Student: The target is a nucleic acid-binding protein from Actinomycetes: MTRFVIGADVAFRLAAERSAVDAGHQLVAPTLLRSQLLTQLYQAVRRGELTKKEADGRLDYVRSLRIRLLGDRVLQAVAWRIADQLGWPDTYDAEYVALTQLQADAFVTLDTALADAVRDLVTVAPYDALS

The starting binder is a nanobody: QVQLVESGGGLVQAGGSLRLSCAASGFTSRPVMVWWYRQAPGKEREWVAAINIATGKSWYADSVKGRFTISRDNAKNTVYLQMNSLKPEDTAVYYCNVLTEDAEGGPDDYWGQGTQVTVSA

In silico complex, binder last:
């Protein structure tokens, strides 16, 4: 049983591909994931890259993954600390990193610059670890 | 009354070892995360190591990885920093920092007063 924090980019990719996640894994993310995914899909529809029906289907697929969403004040405090420590202009990525320290075994992201920046703060796993 | 007491600092020659302790008392909410930070004269405070109290998982700044080990003894409410292969650039005041679980007033963030570590060439 492995617990993974997944980034919004990973959730987007899983939905686009309809990729399965191994039943022995648990997915966790900050509640921020819902807003980030929603706005990315909305923007894709606005740009004509997806229909609204296709976006609805991707939202349904992400819901079916049963990602555990967390957003308590402890997460906020740790995220603030991580962002400050790394000199980041905001706390968005820091929420994912903080949740990994608090609740998970590894962080999965497609963003290689992010993965490099946080390699000392969390275990980073490749996308293929989910299958 | 909440107290964090760091101890174990001192003067040591390069290559030597020290063990720092951070003893916690008077907490009404459980510790969740503990960090060690350090601050050398004229420099900004920097992170050194972190530990998740419940799981014992730990993380290290690149500059100390392989040389320092953070650990906990939950029965004594104490966190340790074992510092081996010390270098003059490790000279700093070392601070422990404790974040507690969320209670009615929110999670609390406590800092110790610091303990001086001096590594001579």
């Amino acid at each position: 049983m492995t617990r993974f924090v997944i980034g919004a980019d990973v959730a987007f990719r899983l939905a686009a591909e309809r990729s399965a996640v191994d039943a022995g894994h648990q997915l966790v993310a900050p509640t921020l994931l819902r807003s980030q995914l929603l706005t990315q899909l909305y923007q894709a529809v606005r740009r004509g890259e997806l229909t609204k029906k296709e976006a609805d289907g991707r939202l349904d697929y992400v819901r079916s993954l049963r990602i555990r969403l967390l957003g308590d004040r402890v997460l906020q405090a740790v995220a603030w600390r991580i962002a400050d420590q790394l000199g980041w202009p905001d706390t968005y990525d820091a929420e994912y990193v903080a949740l990994t320290q608090l609740q998970a075994d590894a962080f999965v992201t497609l963003d290689t610059a992010l993965a490099d920046a946080v390699r000392d703060l969390v275990t980073v796993a490749p996308y293929d670890a989910l299958s | 009354q909440v107290q964090l007491v760091e101890s174990g600092g001192g003067l040591v020659q390069a290559g030597g070892s020290l063990r720092l302790s951070c003893a916690a008392s008077g907490f009404t909410s459980r510790p969740v995360m503990v960090w060690w930070y350090r601050q050398a004269p004229g420099k900004e405070r920097e992170w050194v190591a972190a530990i998740n109290i419940a799981t014992g998982k730990s993380w290290y700044a690149d500059s100390v990885k392989g040389r320092f080990t953070i650990s906990r003894d939950n029965a004594k409410n104490t966190v340790y920093l074992q510092m081996n292969s010390l270098k003059p650039e490790d000279t700093a005041v070392y601070y422990c920092n404790v974040l507690t679980e969320d209670a009615e007033g929110g999670p609390d963030d406590y800092w110790g007063q610091g303990t001086q570590v001096t590594v001579s060439a």

Where do they meet?

Tutor: On a mostly helical surface. The target's Arg73, Val74, Ala77 and Arg81 face the binder's CDR3, while CDR1 reaches Val78, Arg81 and Leu102. CDR2 and the framework meet target residues including Gln101, Asp105, Asp120 and Leu121. Numbering is sequential along each chain, with no antibody scheme. All structures here are predicted, and the outcomes are computed from them rather than measured.

Student: What does W35E do in CDR1?

Tutor: It is predicted to weaken binding greatly. The binder's Trp35 lies against the target's Val78 and Arg81. Glutamate forms a salt bridge with Arg81 but leaves Val78, and the binder's Asn97 loses its hydrogen bond to Arg81. A charge pair apparently cannot replace the broad ring, so the starting sequence remains the working design.

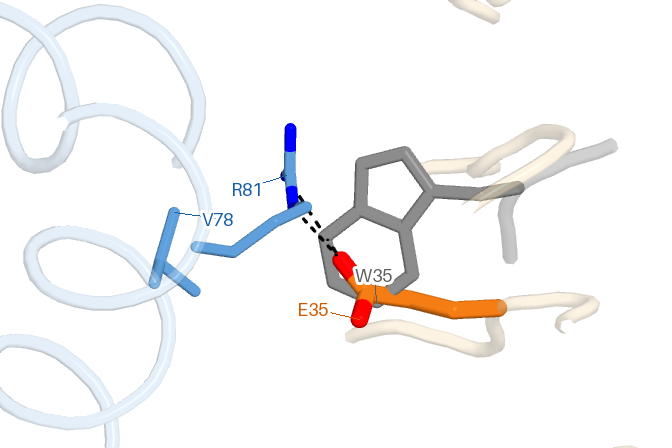
W35E beside target Val78 and Arg81, with the old side chain gray, the new one orange and target residues blue. Each close-up shows one of several predicted models, with close polar atoms joined by dashes; the text counts only contacts that most of the models share.

Student: And W59V/G106Y, in CDR2 and CDR3?

Tutor: Predicted binding is reduced, and neither is kept. Tyr106 gains a hydrogen bond to the target's Arg73. However, Trp59 touches the target's Gln101 and Leu121 and hydrogen-bonds to the Leu121 backbone, whereas valine only rests against Leu121. That loss may outweigh the gain, though the substitutions are not separated.

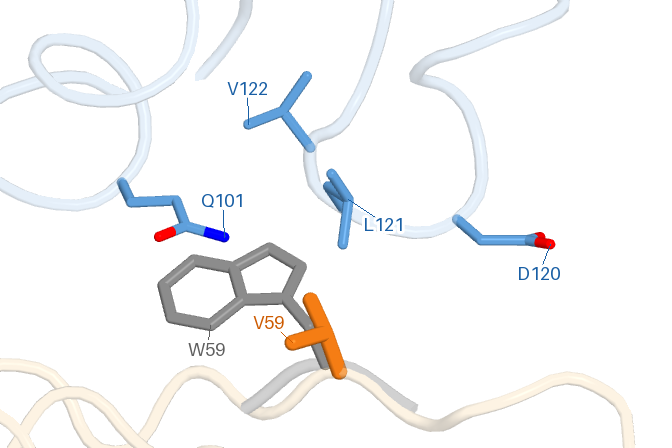
W59V with target Gln101, Asp120, Leu121 and Val122.

Student: What about L99A/G106N, both in CDR3?

Tutor: Predicted affinity falls sharply, and the candidate is dropped. Alanine shortens a side chain that meets the target's Ala77, but the complex cannot be modelled reliably, so there are no new contacts to interpret.

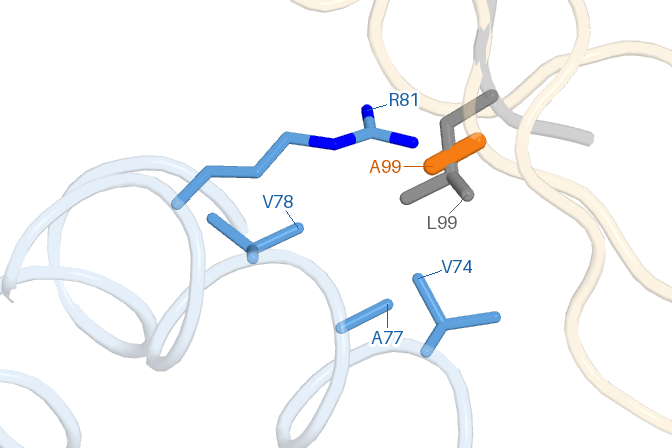
L99A with target Val74, Ala77, Val78 and Arg81.

Student: And G106N alone?

Tutor: It is predicted to strengthen binding and enters the working design. Gly106 only grazes the target's Arg73, while asparagine offers an amide that hydrogen-bonds to it. The binder's Glu101 also settles against the target's Val74, near Asp72. This points to L99A as the likely problem in the previous pair.

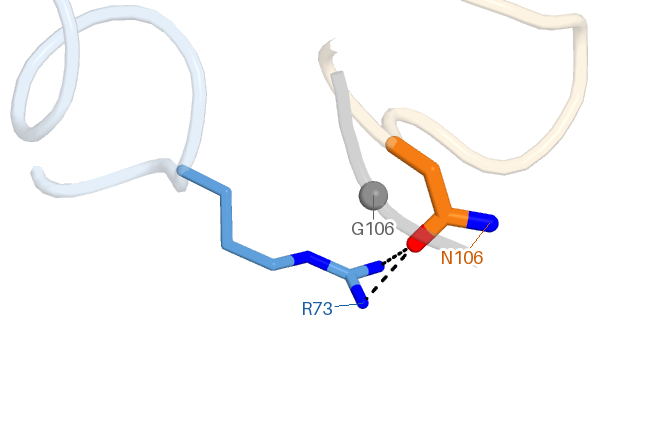
G106N beside target Arg73.

Student: How does L99D/G105F fare in the same loop?

Tutor: It underperforms in silico and is set aside. Asp99 trades leucine's contact with the target's Ala77 for Val78 and a salt bridge to Arg81, while Phe105 finds no stable partner. The binder's Asp109 loses its own bridge to Arg81, and Asn106 its bond to Arg73, so the new interactions seem to come at the expense of existing ones.

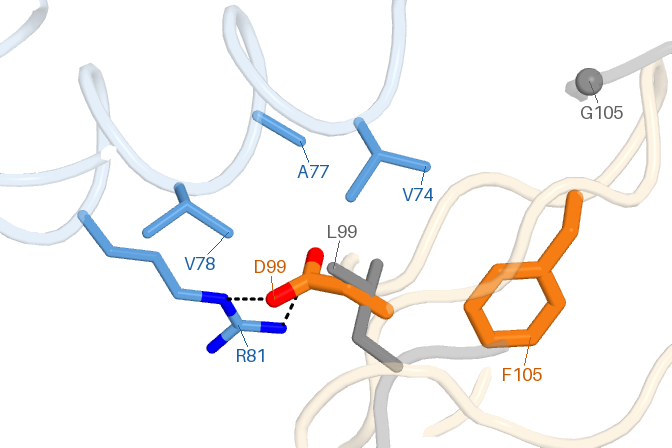
L99D/G105F with target Val74, Ala77, Val78 and Arg81.

Student: What of V32G/N97D, in CDR1 and CDR3?

Tutor: This candidate is predicted to bind far more weakly, so it is discarded. Asp97 turns a hydrogen bond with the target's Arg81 into a salt bridge, and Gly32 gives up faint contact with the target's Val74 and Leu102. Those contacts hardly explain so large a drop. Glycine might loosen CDR1, or the new charge might be costly to bury.

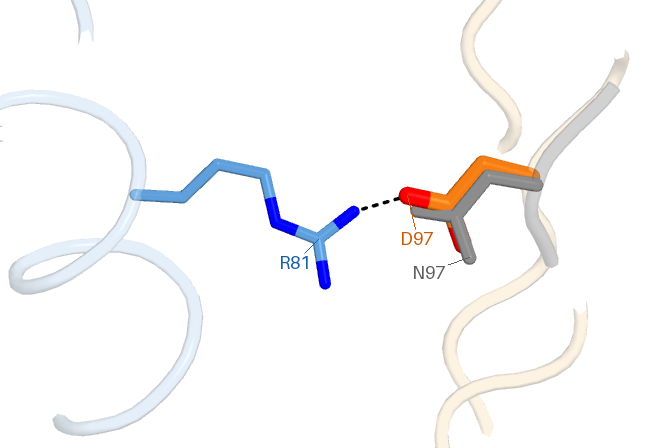
N97D beside target Arg81.

Student: What happens with L99V?

Tutor: Predicted binding is greatly reduced. Leu99 sits against the target's Ala77, whereas valine, a carbon shorter, merely brushes Val74, Ala77 and Arg81. Hydrophobic character seems insufficient without the reach.

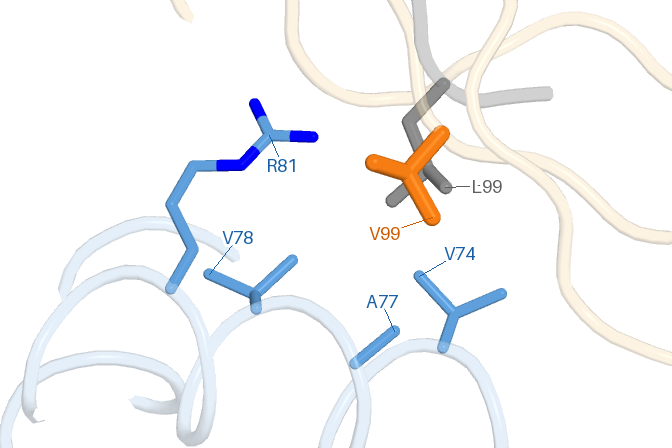
L99V with target Val74, Ala77, Val78 and Arg81.

Student: And L99I?

Tutor: Predicted affinity falls, though less than with valine. Isoleucine reaches the target's Ala77, Val78 and Arg81, but the binder's Met33 loses contact with Leu102, and Trp35 with Arg81. Branching near the backbone may disturb how the neighbours fit. Leu99 stays.

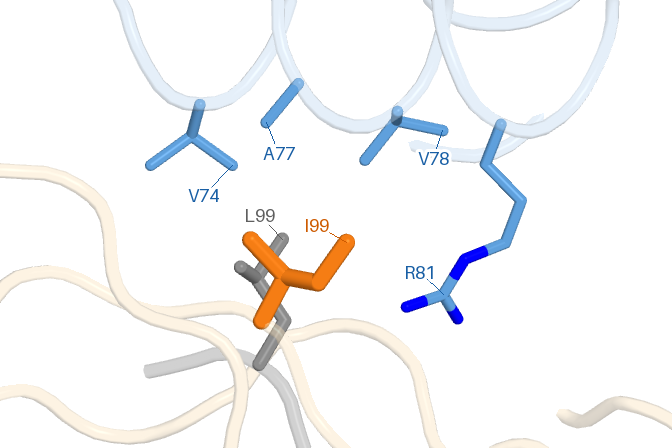
L99I with target Val74, Ala77, Val78 and Arg81.

Student: What does N106D do?

Tutor: Predicted binding is essentially unchanged, and Asn106 is retained. Its hydrogen bond to the target's Arg73 becomes a salt bridge with aspartate. A polar partner appears sufficient here, perhaps because the extra attraction is offset by the cost of shedding water.

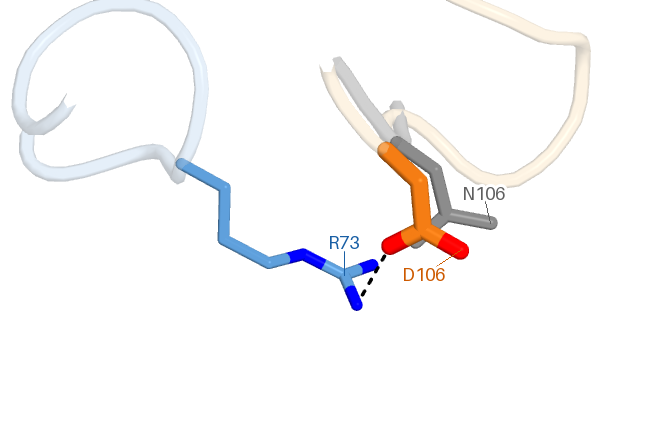
N106D beside target Arg73.

Student: How about N97S?

Tutor: Predicted affinity rises, and Ser97 joins Asn106 in the working design. Both asparagine and serine hydrogen-bond to the target's Arg81, so the contacts alone do not explain the gain. The smaller side chain may supply that bond with less crowding.

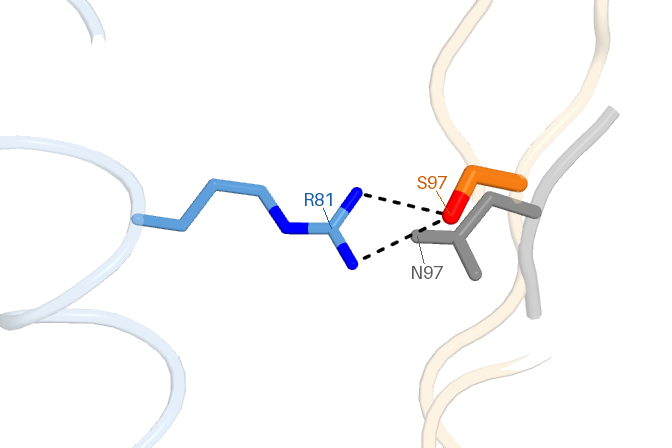
N97S beside target Arg81.

Student: What comes of G105S/D109Y in CDR3?

Tutor: The pair is predicted to weaken binding and is not adopted. Tyr109 replaces the salt bridge to the target's Arg81 with packing against Ala77 and Arg81, while Ser105 only skims Arg73. The binder's Pro107 also loses the contact it has with Ala77 in the working design. Either substitution could be responsible.

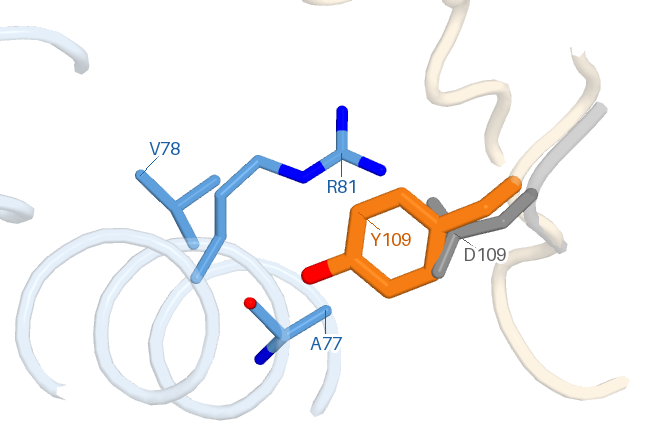
D109Y with target Ala77, Val78 and Arg81.

Student: And E101M, also in CDR3?

Tutor: It underperforms in silico, so Glu101 stays. Methionine keeps the contact with the target's Val74 and removes a negative charge near the target's Asp72. That looks helpful on paper, and the contacts leave the decline unexplained.

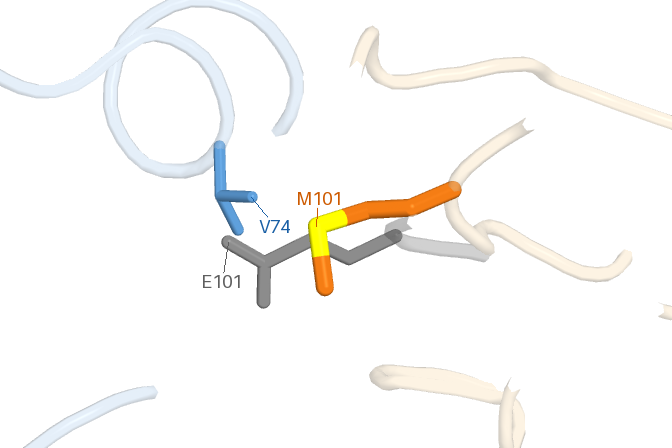
E101M beside target Val74.

Student: What about D109Q?

Tutor: Predicted binding is about the same, and the working design keeps Asp109. Glutamine hydrogen-bonds to the target's Arg81 in place of the salt bridge, suggesting that this position does not require a negative charge.

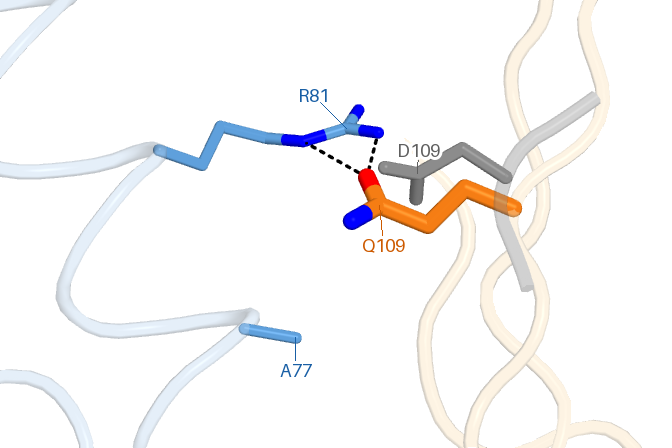
D109Q with target Ala77 and Arg81.

Student: How does P107E do?

Tutor: It is predicted to bind more weakly and is left behind. Glutamate gains a salt bridge to the target's Arg73 but gives up proline's close fit against Arg73 and Ala77. Farther away, the binder's Lys57 loses its links to the target's Ala104 and Asp105. Nonpolar contact may matter more than charge at position 107.

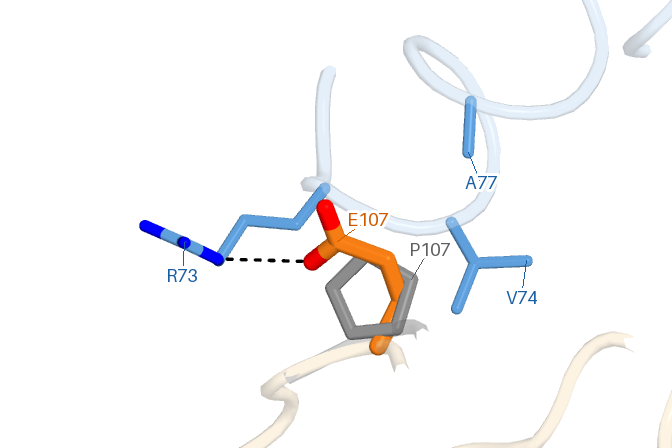
P107E with target Arg73, Val74 and Ala77.

Student: And K57R/S97R, spanning CDR2 and CDR3?

Tutor: Predicted affinity falls steeply, and neither is carried forward. Arg57 keeps the salt bridge to the target's Asp105 but loses the hydrogen bond to the Ala104 backbone. Arg97 puts a bulky positive group beside the target's Arg81 where serine makes a hydrogen bond, and the binder's Leu99 comes away from Ala77. Repulsion and crowding are plausible causes, although S97R is not isolated.

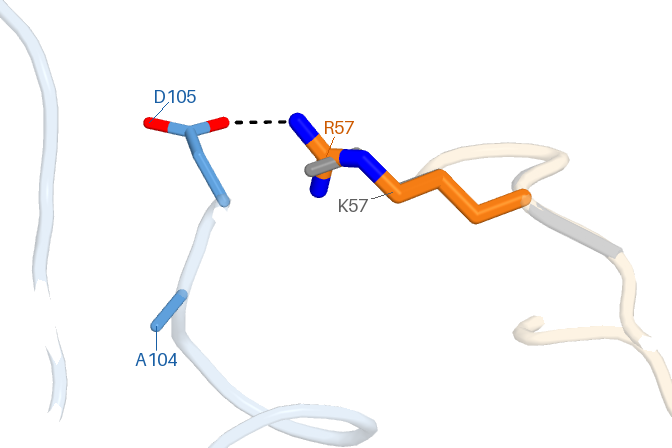
K57R with target Ala104 and Asp105.

Student: What does W59H/E101V give?

Tutor: Predicted binding is reduced, so the working design stands. His59 preserves the hydrogen bond to the target's Leu121 backbone and touches Leu121 and Val122, but no longer covers Gln101. Val101 still meets the target's Val74, without the like charge near Asp72. The smaller ring may cost something, but so may replacing Glu101, as E101M suggests.

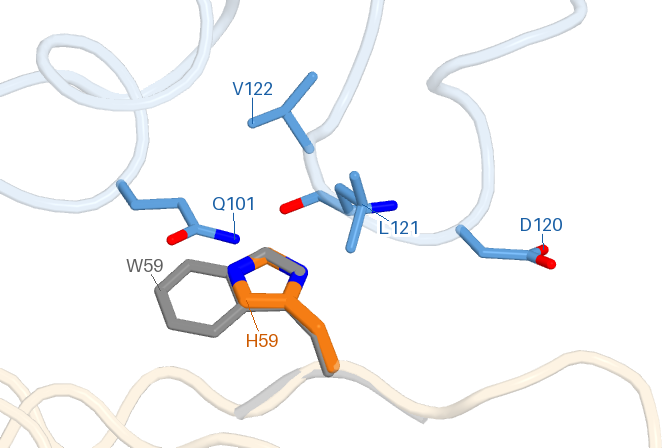
W59H with target Gln101, Asp120, Leu121 and Val122.

Student: And P107V/D109W?

Tutor: This candidate is predicted to bind more tightly and becomes the working design. Val107 lies against the target's Arg73 and Val74, where proline meets Arg73 and Ala77. Trp109 gives up the salt bridge and covers Ala77 and Arg81. Arginine's long chain and flat charged group can both accept aromatic packing, so the pair may cover this helix better, but neither substitution earns the credit alone.

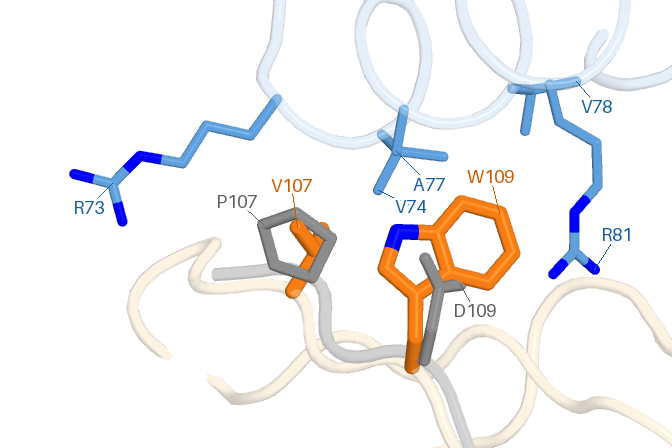
P107V/D109W with target Arg73, Val74, Ala77, Val78 and Arg81.

Student: Which design is best overall?

Tutor: The one carrying N97S/G106N/P107V/D109W, which has a confidently modelled interface and is predicted to bind far more tightly than the start: QVQLVESGGGLVQAGGSLRLSCAASGFTSRPVMVWWYRQAPGKEREWVAAINIATGKSWYADSVKGRFTISRDNAKNTVYLQMNSLKPEDTAVYYCSVLTEDAEGNVDWYWGQGTQVTVSA

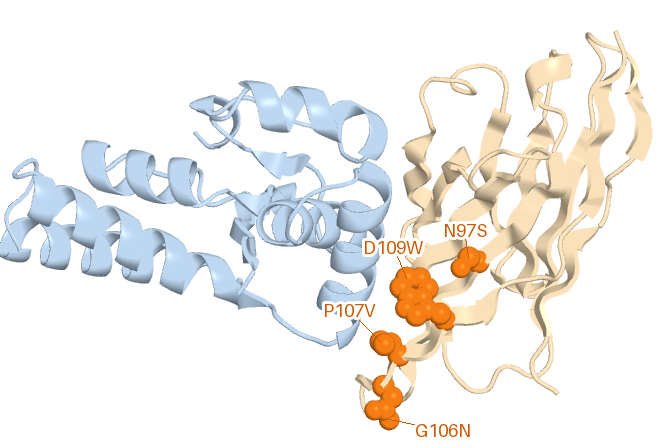
The final complex, with the target pale blue, the binder pale orange and the side chains of N97S/G106N/P107V/D109W as orange spheres.

Student: So what does this target want from a binder?

Tutor: Around the target's Arg73 and Arg81, the predictions favor close packing and neutral hydrogen bonds. On the binder, that means Trp35 against Arg81, a small polar Ser97 bonding to it, and leucine at 99 against Ala77. Asparagine or aspartate at 106 suits Arg73, and Val107 with Trp109 is favored as a pair.

Across the rest of the site, the best model has the binder's Trp59 against Gln101, Leu121 and Val122, and its Lys57 and Lys65 paired with Asp105 and Asp120. The binder's Met33, Tyr37, Trp47 and Asn52 also make contact, though like Lys65 they are never varied.

The predictions argue against shorter or beta-branched residues at 99 and against methionine at 101. Smaller residues at 59 and charges at 97 also look unfavorable, though they appear only in paired substitutions. Above all, they give no support to adding acids simply because the target displays arginines: every candidate with a new salt bridge to Arg73 or Arg81 leaves predicted binding unchanged or reduced.